Mutations in a nanobody designed against a Clostridium endoglucanase

The target, a Clostridium endoglucanase or possibly one domain of it: MCIDVICAAFLHISHLDDFDISFLKEYLNIETNQIVENIITIMGASCRIQYRNIISNYLSSDNQNIVDAAEEALETLDFMVQQKER

The starting nanobody, numbered sequentially like the target: QVQLQESGGGLVQAGGSLRLSCAASGNIPRRNIMGWYRQAPGKEREFVAGITTSGLAMYADSVKGRFTISRDNAKNTVYLQMNSLKPEDTAVYYCAVYILEDIEEGTYTDYWGQGTQVTVSS

This is the structural model for those sequences.
Amino acid sequence: MCIDVICAAFLHISHLDDFDISFLKEYLNIETNQIVENIITIMGASCRIQYRNIISNYLSSDNQNIVDAAEEALETLDFMVQQKER
Amino acid sequence: QVQLQESGGGLVQAGGSLRLSCAASGNIPRRNIMGWYRQAPGKEREFVAGITTSGLAMYADSVKGRFTISRDNAKNTVYLQMNSLKPEDTAVYYCAVYILEDIEEGTYTDYWGQGTQVTVSS
């Protein structure tokens, strides 16, 4: 319950730059597929390149919704990092 | 090859609205980001807004709350609704398509339109 509310809040925040989201890694191995999708999406939107390898591991998931989330998260992450670099 | 055609630019009073459109043609992979950039005289081109194929929108802080990006995937067309326009929004607005070529390495290609002038008078 608590983690799904936290994920929903982060998905609505336009400026993740001020927040440490590294704790979300703890939930990737123990939560439902929907929460895993949400965490991957948050990591992609964070503009933080250190999450790229974590997201990439989900490209091989046998759950297609997780694969799709990982692909979009990588696309989003790489795009937004590029915009900040100029 | 991808070709981009912008339309909808023009002259508008401060506080007014404009809607930009950009149609993309050519061989466009299903997964892409379409977006808008702008360049004012004497300044570097800056990101304004982008939108993924699934509809995830991204905005520069300077336009958040005033501009809305949307897309029509069937027409390969992206739109920028610009409300509450300010003189500092005056610029040439460029449409772009960002295509991730290698998802594992993060390499990409982008294509650019020729731009459309937006002028916001006081």

Every structure and every effect on binding described here was computed, and none was measured.

The first trial was E104L, in CDR3, where the glutamate had a backbone hydrogen bond to target R52. The variant was predicted to keep about the strength of its parent, the best design so far, and was not carried forward. Leucine made the same bond, as one would expect of a main-chain contact, although binder L100 lost its packing against target E75.

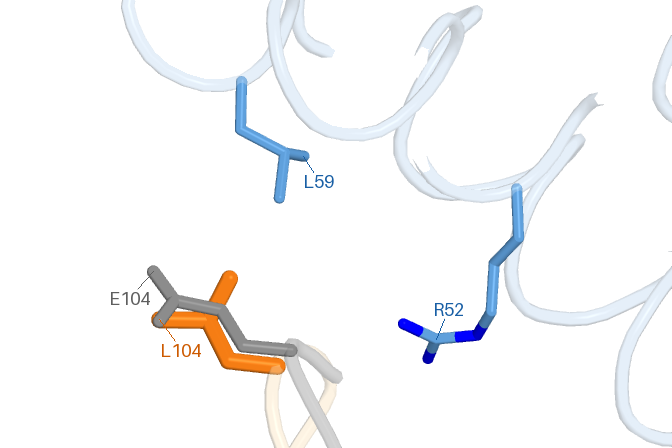
E104L beside target R52 and L59, with the old side chain gray, the new one orange and the target's residues blue. Dashes in these pictures mark polar contacts in a single prediction; only those that persist from model to model count as bonds in the text.

Next came Y98W, at a CDR3 tyrosine that rested against target F79. This strengthened predicted binding, and the variant became the parent. Tryptophan held on to F79 and also reached target E75 and D78. The larger ring probably helped by covering more of that helix face.

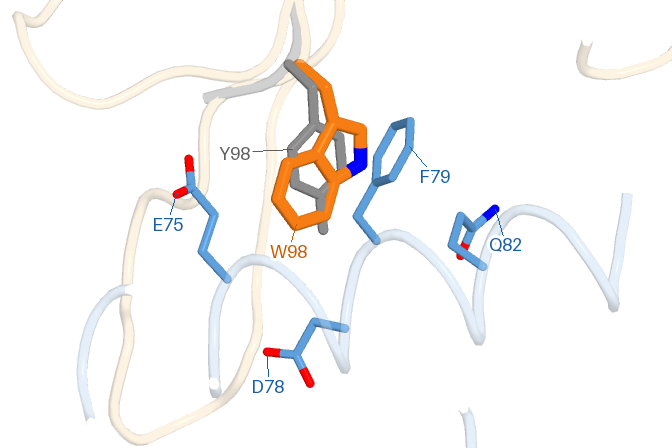
Y98W with target E75, D78, F79 and Q82.

I103L replaced a CDR3 isoleucine that packed against target L59, E71 and L74 and hydrogen-bonded to target R52 through its backbone. Modelled binding moved neither up nor down to speak of, so the parent stayed. Leucine reproduced all these contacts, suggesting that the site cared little where the side chain branched. Binder K64 also picked up packing and a hydrogen bond with target H15, to no evident benefit.

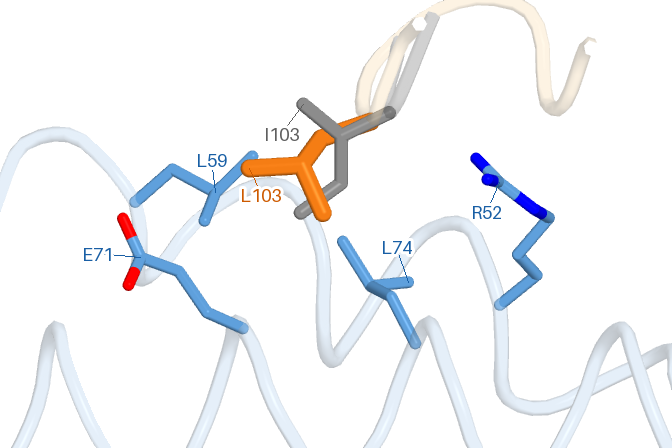
I103L among target R52, L59, E71 and L74.

I103P changed the same isoleucine, with the same partners. The predicted interaction gained strength, and proline was carried forward. It kept the R52 bond and the L59 contact but gave up E71 and L74. Meanwhile binder L100 settled against target L74, W98 gained a hydrogen bond to target Q82, and binder T52 lost one to target E72. The smaller, more constrained residue may have let the rest of CDR3 seat better.

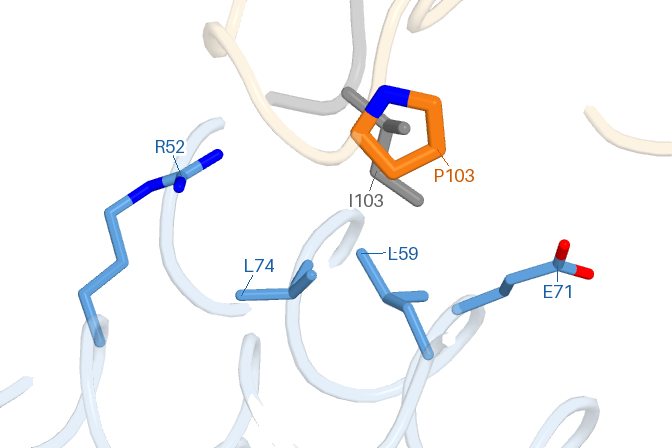
I103P with target R52, L59, E71 and L74.

Y108N changed a CDR3 tyrosine that both packed against and hydrogen-bonded to target Q82. It greatly weakened predicted binding and was dropped. The variant could not be placed on the target with confidence, so there were no reliable new contacts to inspect. In this parent the tyrosine may have helped to secure the edge of the interface.

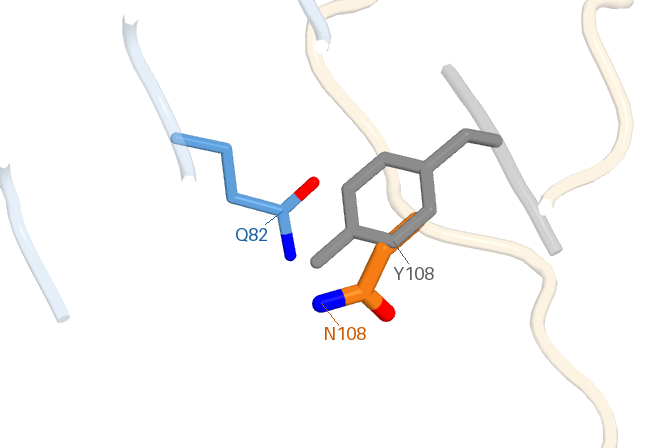
Y108N near target Q82, with the variant superposed on the earlier design's pose.

The next trial combined L56T/E104R/Y108N/D110T. In CDR2, L56 only grazed target T76. In CDR3, E104 had its backbone bond to target R52 and by now lay against target L59, Y108 engaged target Q82, and D110 had no steady partner. Computed binding moved upward, and all four mutations passed into the new parent. R104 kept both contacts and added a hydrogen bond to target S60, N108 only brushed Q82, and neither threonine held a contact. Replacing two acidic residues might suit this acidic target, but no one mutation could be given the credit. Y108N, so costly alone, was tolerated in this company, for reasons the contacts did not reveal.

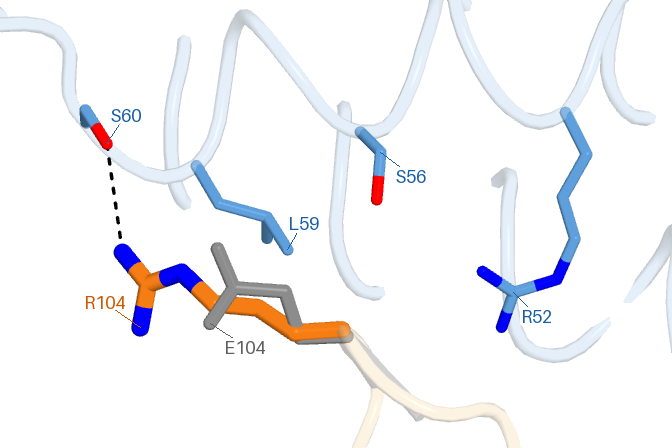
E104R with target R52, S56, L59 and S60.

R104A then cut back the arginine that touched target R52, L59 and S60. The variant was expected to bind about as strongly as the parent, which was retained. Alanine kept only the backbone bond to R52. The arginine's side-chain contacts therefore seemed dispensable, and were unlikely to account for the previous gain by themselves.

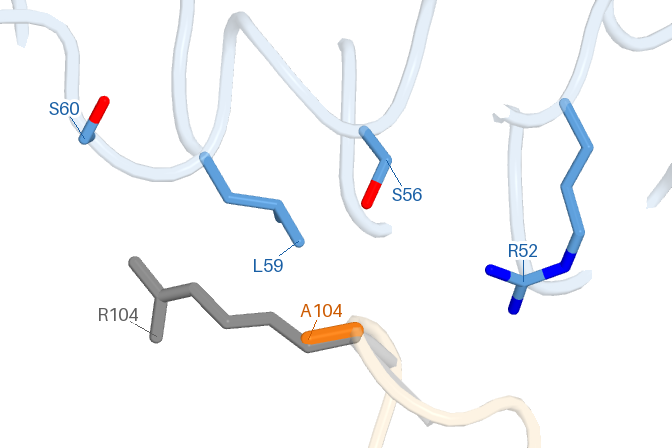
R104A beside target R52, S56, L59 and S60.

G106F put a ring on a CDR3 glycine that lay just within reach of target R52 and D78. The mutation weakened predicted binding and was set aside. Phenylalanine packed against R52, but the backbone bond from binder R104 to that residue disappeared. The added bulk probably disturbed the fit of the loop around the target arginine.

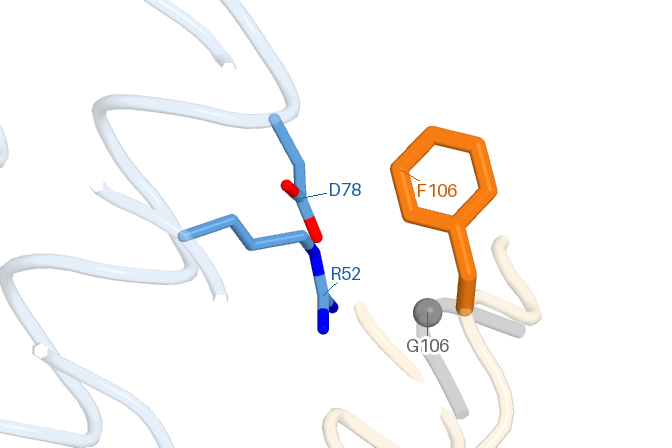
G106F with target R52 and D78.

T53R/W98Y/R104Y/E105T followed. T53, in CDR2, had no steady contact, W98 spanned target E75, D78, F79 and Q82, R104 met target R52, L59 and S60, and E105 skimmed target R52. Modelled binding stayed roughly level, and the parent stood. Y98 touched only F79, Y104 lost S60 but kept the rest, and positions 53 and 105 gained nothing. Binder R31, however, added packing and a salt bridge with target E72. That may have offset the smaller ring at 98, though the combined changes left this uncertain.

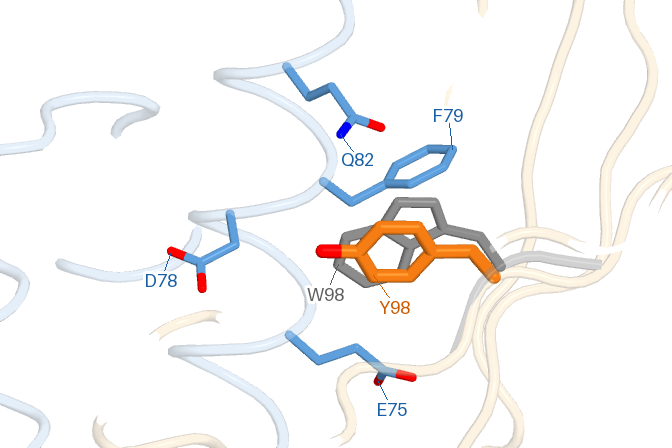
W98Y with target E75, D78, F79 and Q82.

I33P changed a CDR1 isoleucine that sat on target E75 and F79. The predicted interaction lost a great deal of strength, and the variant was discarded. Proline touched both residues, but its surroundings shifted. Binder N32 lost its backbone hydrogen bond to E75, W98 came off E75, and framework F47 came off F79. New contacts from binder R31 to target E72 and E75, and from the T53 backbone to E75, did not compensate. Proline lacks an amide hydrogen and restricts the main chain, so it probably distorted this stretch of CDR1.

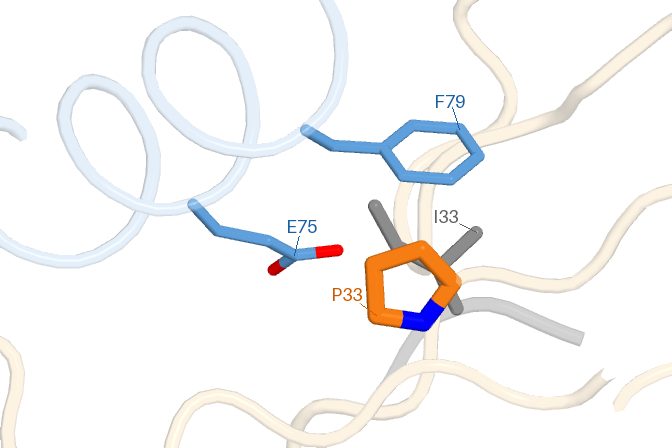
I33P against target E75 and F79.

R31N/M58Y/G106H/N108K involved all three CDRs. R31 packed against target E71 and E75 and formed a salt bridge with E71, while M58 lay on target F79 and M80. G106 was at the fringe of target R52 and D78, and N108 at that of Q82. The set sharply weakened predicted binding and was not kept. N31 lost the salt bridge, Y58 traded F79 for target T76, and K108 made only glancing contacts. Binder P103 gained target L74. H106 packed against and hydrogen-bonded to R52, yet the R104 backbone bond vanished, as it had with phenylalanine at 106. Any of these losses could have contributed.

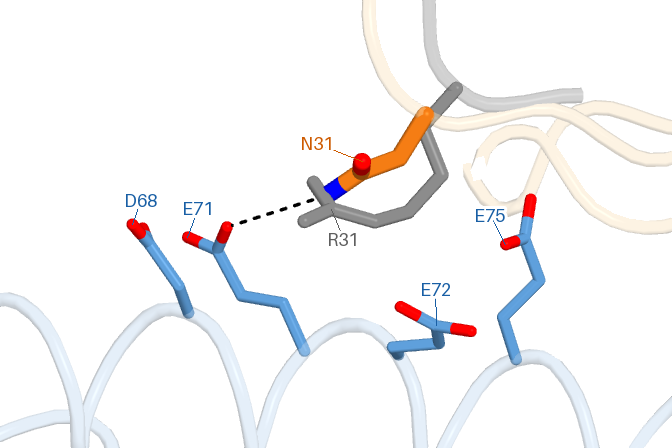
R31N with target D68, E71, E72 and E75.

W98I exchanged the tryptophan lying across target E75, D78, F79 and Q82 for a branched aliphatic residue. Computed binding fell far below that of the parent, which remained in place. No dependable pose emerged. Since tyrosine and tryptophan had both been accommodated, the position seemed to need a broad aromatic face, and hydrophobicity alone was apparently not enough.

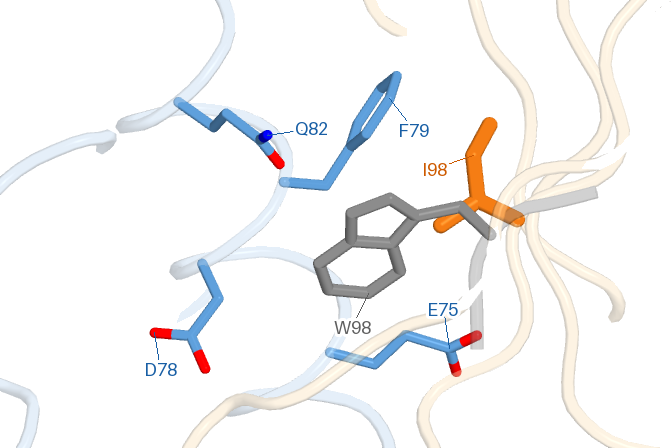
W98I with target E75, D78, F79 and Q82.

In R30I/T52R/W98Y/R104Y, R30 of CDR1 had no steady partner and T52 of CDR2 lightly touched target E75 and T76, while W98 and R104 had their usual contacts around target F79 and R52. The predicted interaction was far weaker, and the parent was kept. The nanobody shifted on the target. Its new arginine at 52 formed salt bridges with target E72 and E75, but binder R31, N32 and I33 lost their original contacts with E75, although R31 gained a salt bridge there. Y98 touched only F79, and I30 and Y104 held no contact. Both tyrosines had been tolerated in an earlier combination, so suspicion fell on the long side chain at 52, without clearing R30I.

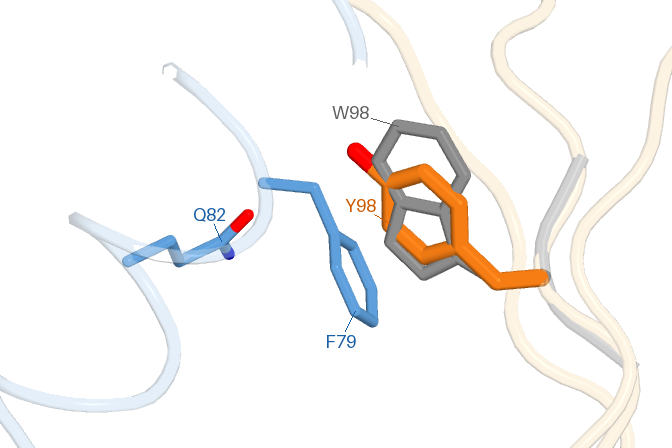
W98Y near target F79 and Q82, with the old binder superposed on the new pose.

N32E/T52I/E105N/N108R changed the CDR1 asparagine whose backbone bonded to target E75, along with three residues that had only faint contacts: T52 with target E75 and T76, E105 with target R52, and N108 with target Q82. The combination greatly reduced predicted binding and went no further. Its placement was too uncertain to read contacts from. A glutamate at 32 might have been repelled by target E75, but the cause could not be isolated.

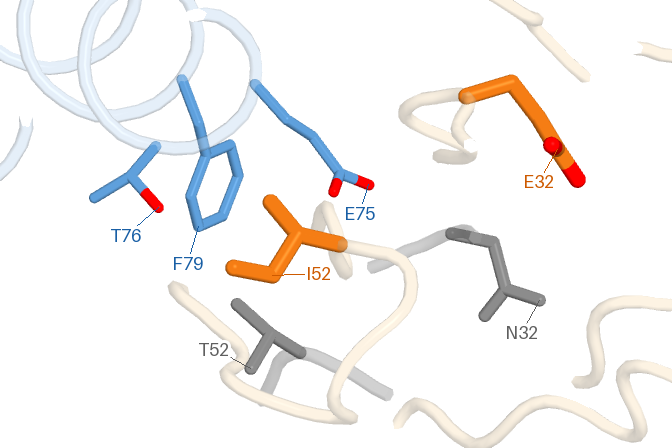
T52I and N32E with target E75, T76 and F79.

R31Y altered only the CDR1 arginine that lay against target E71 and E75 and paired with the charge of E71. Modelled binding moved downward, and arginine stayed. Tyrosine merely brushed target D68, E71 and E75, and framework Y37 lost its packing against target Q83. A long, positive side chain seemed to suit this acidic patch better than a neutral ring.

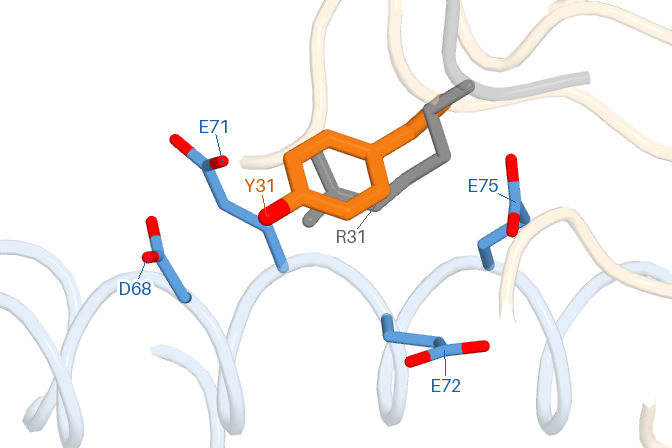
R31Y with target D68, E71, E72 and E75.

P103A replaced the proline that touched target L59 and made a backbone bond to target R52. The variant was predicted to hold about the parent's strength and was not adopted. Alanine kept the bond and lost L59. Neither that packing nor the rigidity of proline appeared essential, so the earlier gain here may have owed more to a smaller side chain.

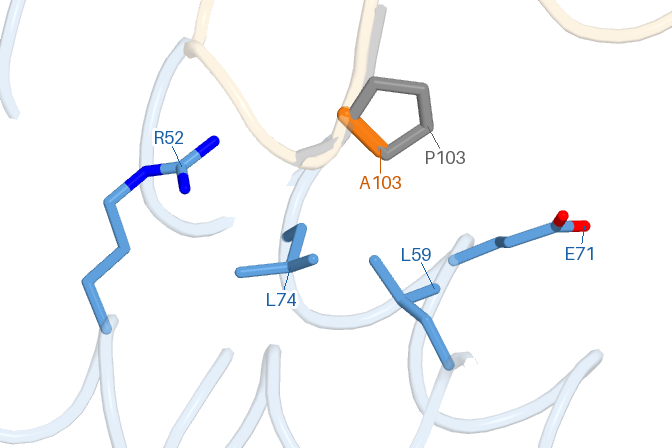
P103A with target R52, L59, E71 and L74.

P103N put an amide at the same position, next to target R52 and L59. It severely weakened predicted binding, and proline was retained. No trustworthy arrangement of the complex was found. Isoleucine, leucine, proline and alanine, all nonpolar, had each been workable, so a polar group was probably unwelcome near target L59 and L74.

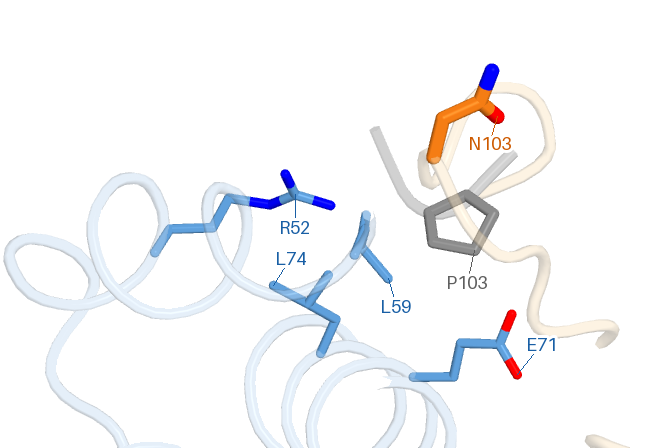
P103N near target R52, L59, E71 and L74, with the variant superposed on the earlier design's pose.

I33Y/T52K/L100W/G106A enlarged four residues. I33 sat on target E75 and F79, and L100 of CDR3 on target L74 and E75, while T52 skimmed target E75 and T76, and G106 skimmed target R52 and D78. Computed binding dropped steeply, and the parent was unchanged. Y33 and A106 kept the old partners. K52 made salt bridges with target E72 and E75 and a hydrogen bond to T76, and W100 added target E71 and a hydrogen bond to D78. But binder N32 lost its backbone bond to E75, S54 lost its bond to E72, and R31 exchanged packing on E75 for a salt bridge. Crowding around E75 plausibly outweighed the added contacts.

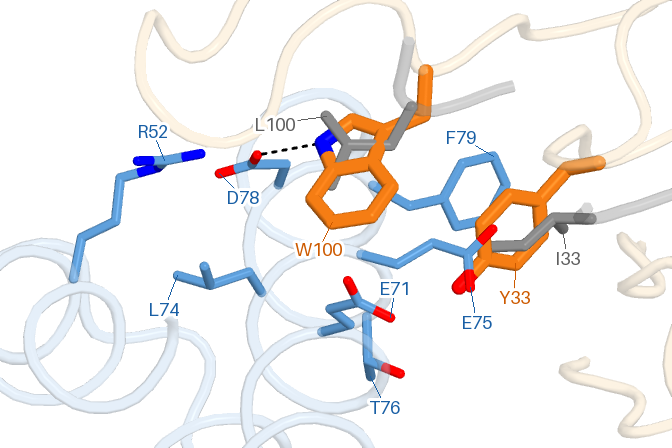
L100W and I33Y with target R52, E71, L74, E75, T76, D78 and F79.

I33V trimmed one carbon from the isoleucine on target E75 and F79. The predicted interaction kept about the same strength, and the parent stayed. Valine preserved both contacts without the disruption seen with proline, presumably because it has the same branching and an ordinary backbone.

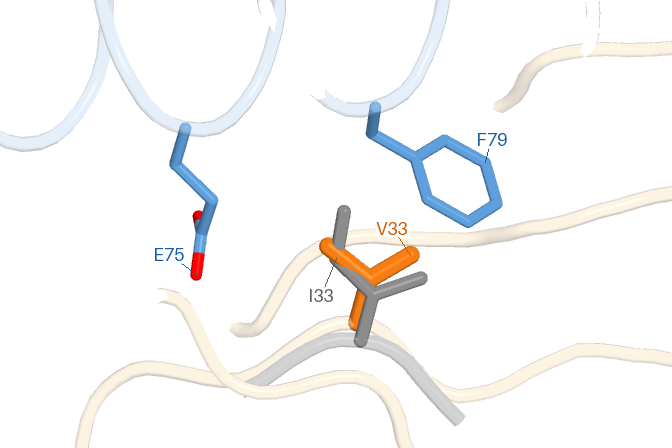
I33V against target E75 and F79.

The best design overall came from the sixth trial and carried L56T/Y98W/I103P/E104R/Y108N/D110T. It was predicted to bind far better than the starting nanobody, with moderate confidence in the modelled interface.

Its sequence: QVQLQESGGGLVQAGGSLRLSCAASGNIPRRNIMGWYRQAPGKEREFVAGITTSGTAMYADSVKGRFTISRDNAKNTVYLQMNSLKPEDTAVYYCAVWILEDPREGTNTTYWGQGTQVTVSS

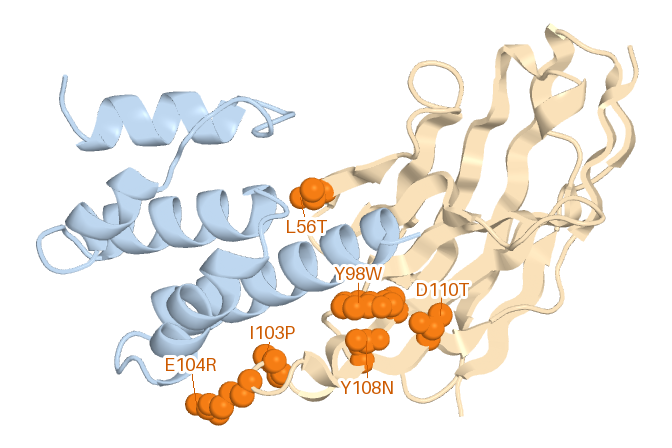
The whole final complex, with the target pale blue, the binder pale orange and the side chains that differ from the start as orange spheres.

Taken together, the predictions favored a binder that covered the target helix from E71 to Q83 and reached across to target R52 and L59. On the binder, they favored an aromatic residue at 98, preferably tryptophan, and isoleucine or valine at 33, both against target F79. Arginine was preferred at 31, opposite target E71. Position 103 did best with a small nonpolar residue, while 104 accepted varied side chains and seemed to contribute mainly its backbone bond to target R52. Binder Y37, F47, S54, M58 and L100 completed the interface, though none was tested alone.

The predictions disfavored proline at 33, tyrosine at 31, isoleucine at 98, asparagine at 103 and a bulky ring at 106. Long basic residues at 52 appeared only in combinations that fared badly, and replacing Y108 depended on the accompanying mutations. Above all, extra salt bridges and packing brought no predicted benefit when the backbone bonds from binder 32 to target E75, or from binder 104 to target R52, were lost.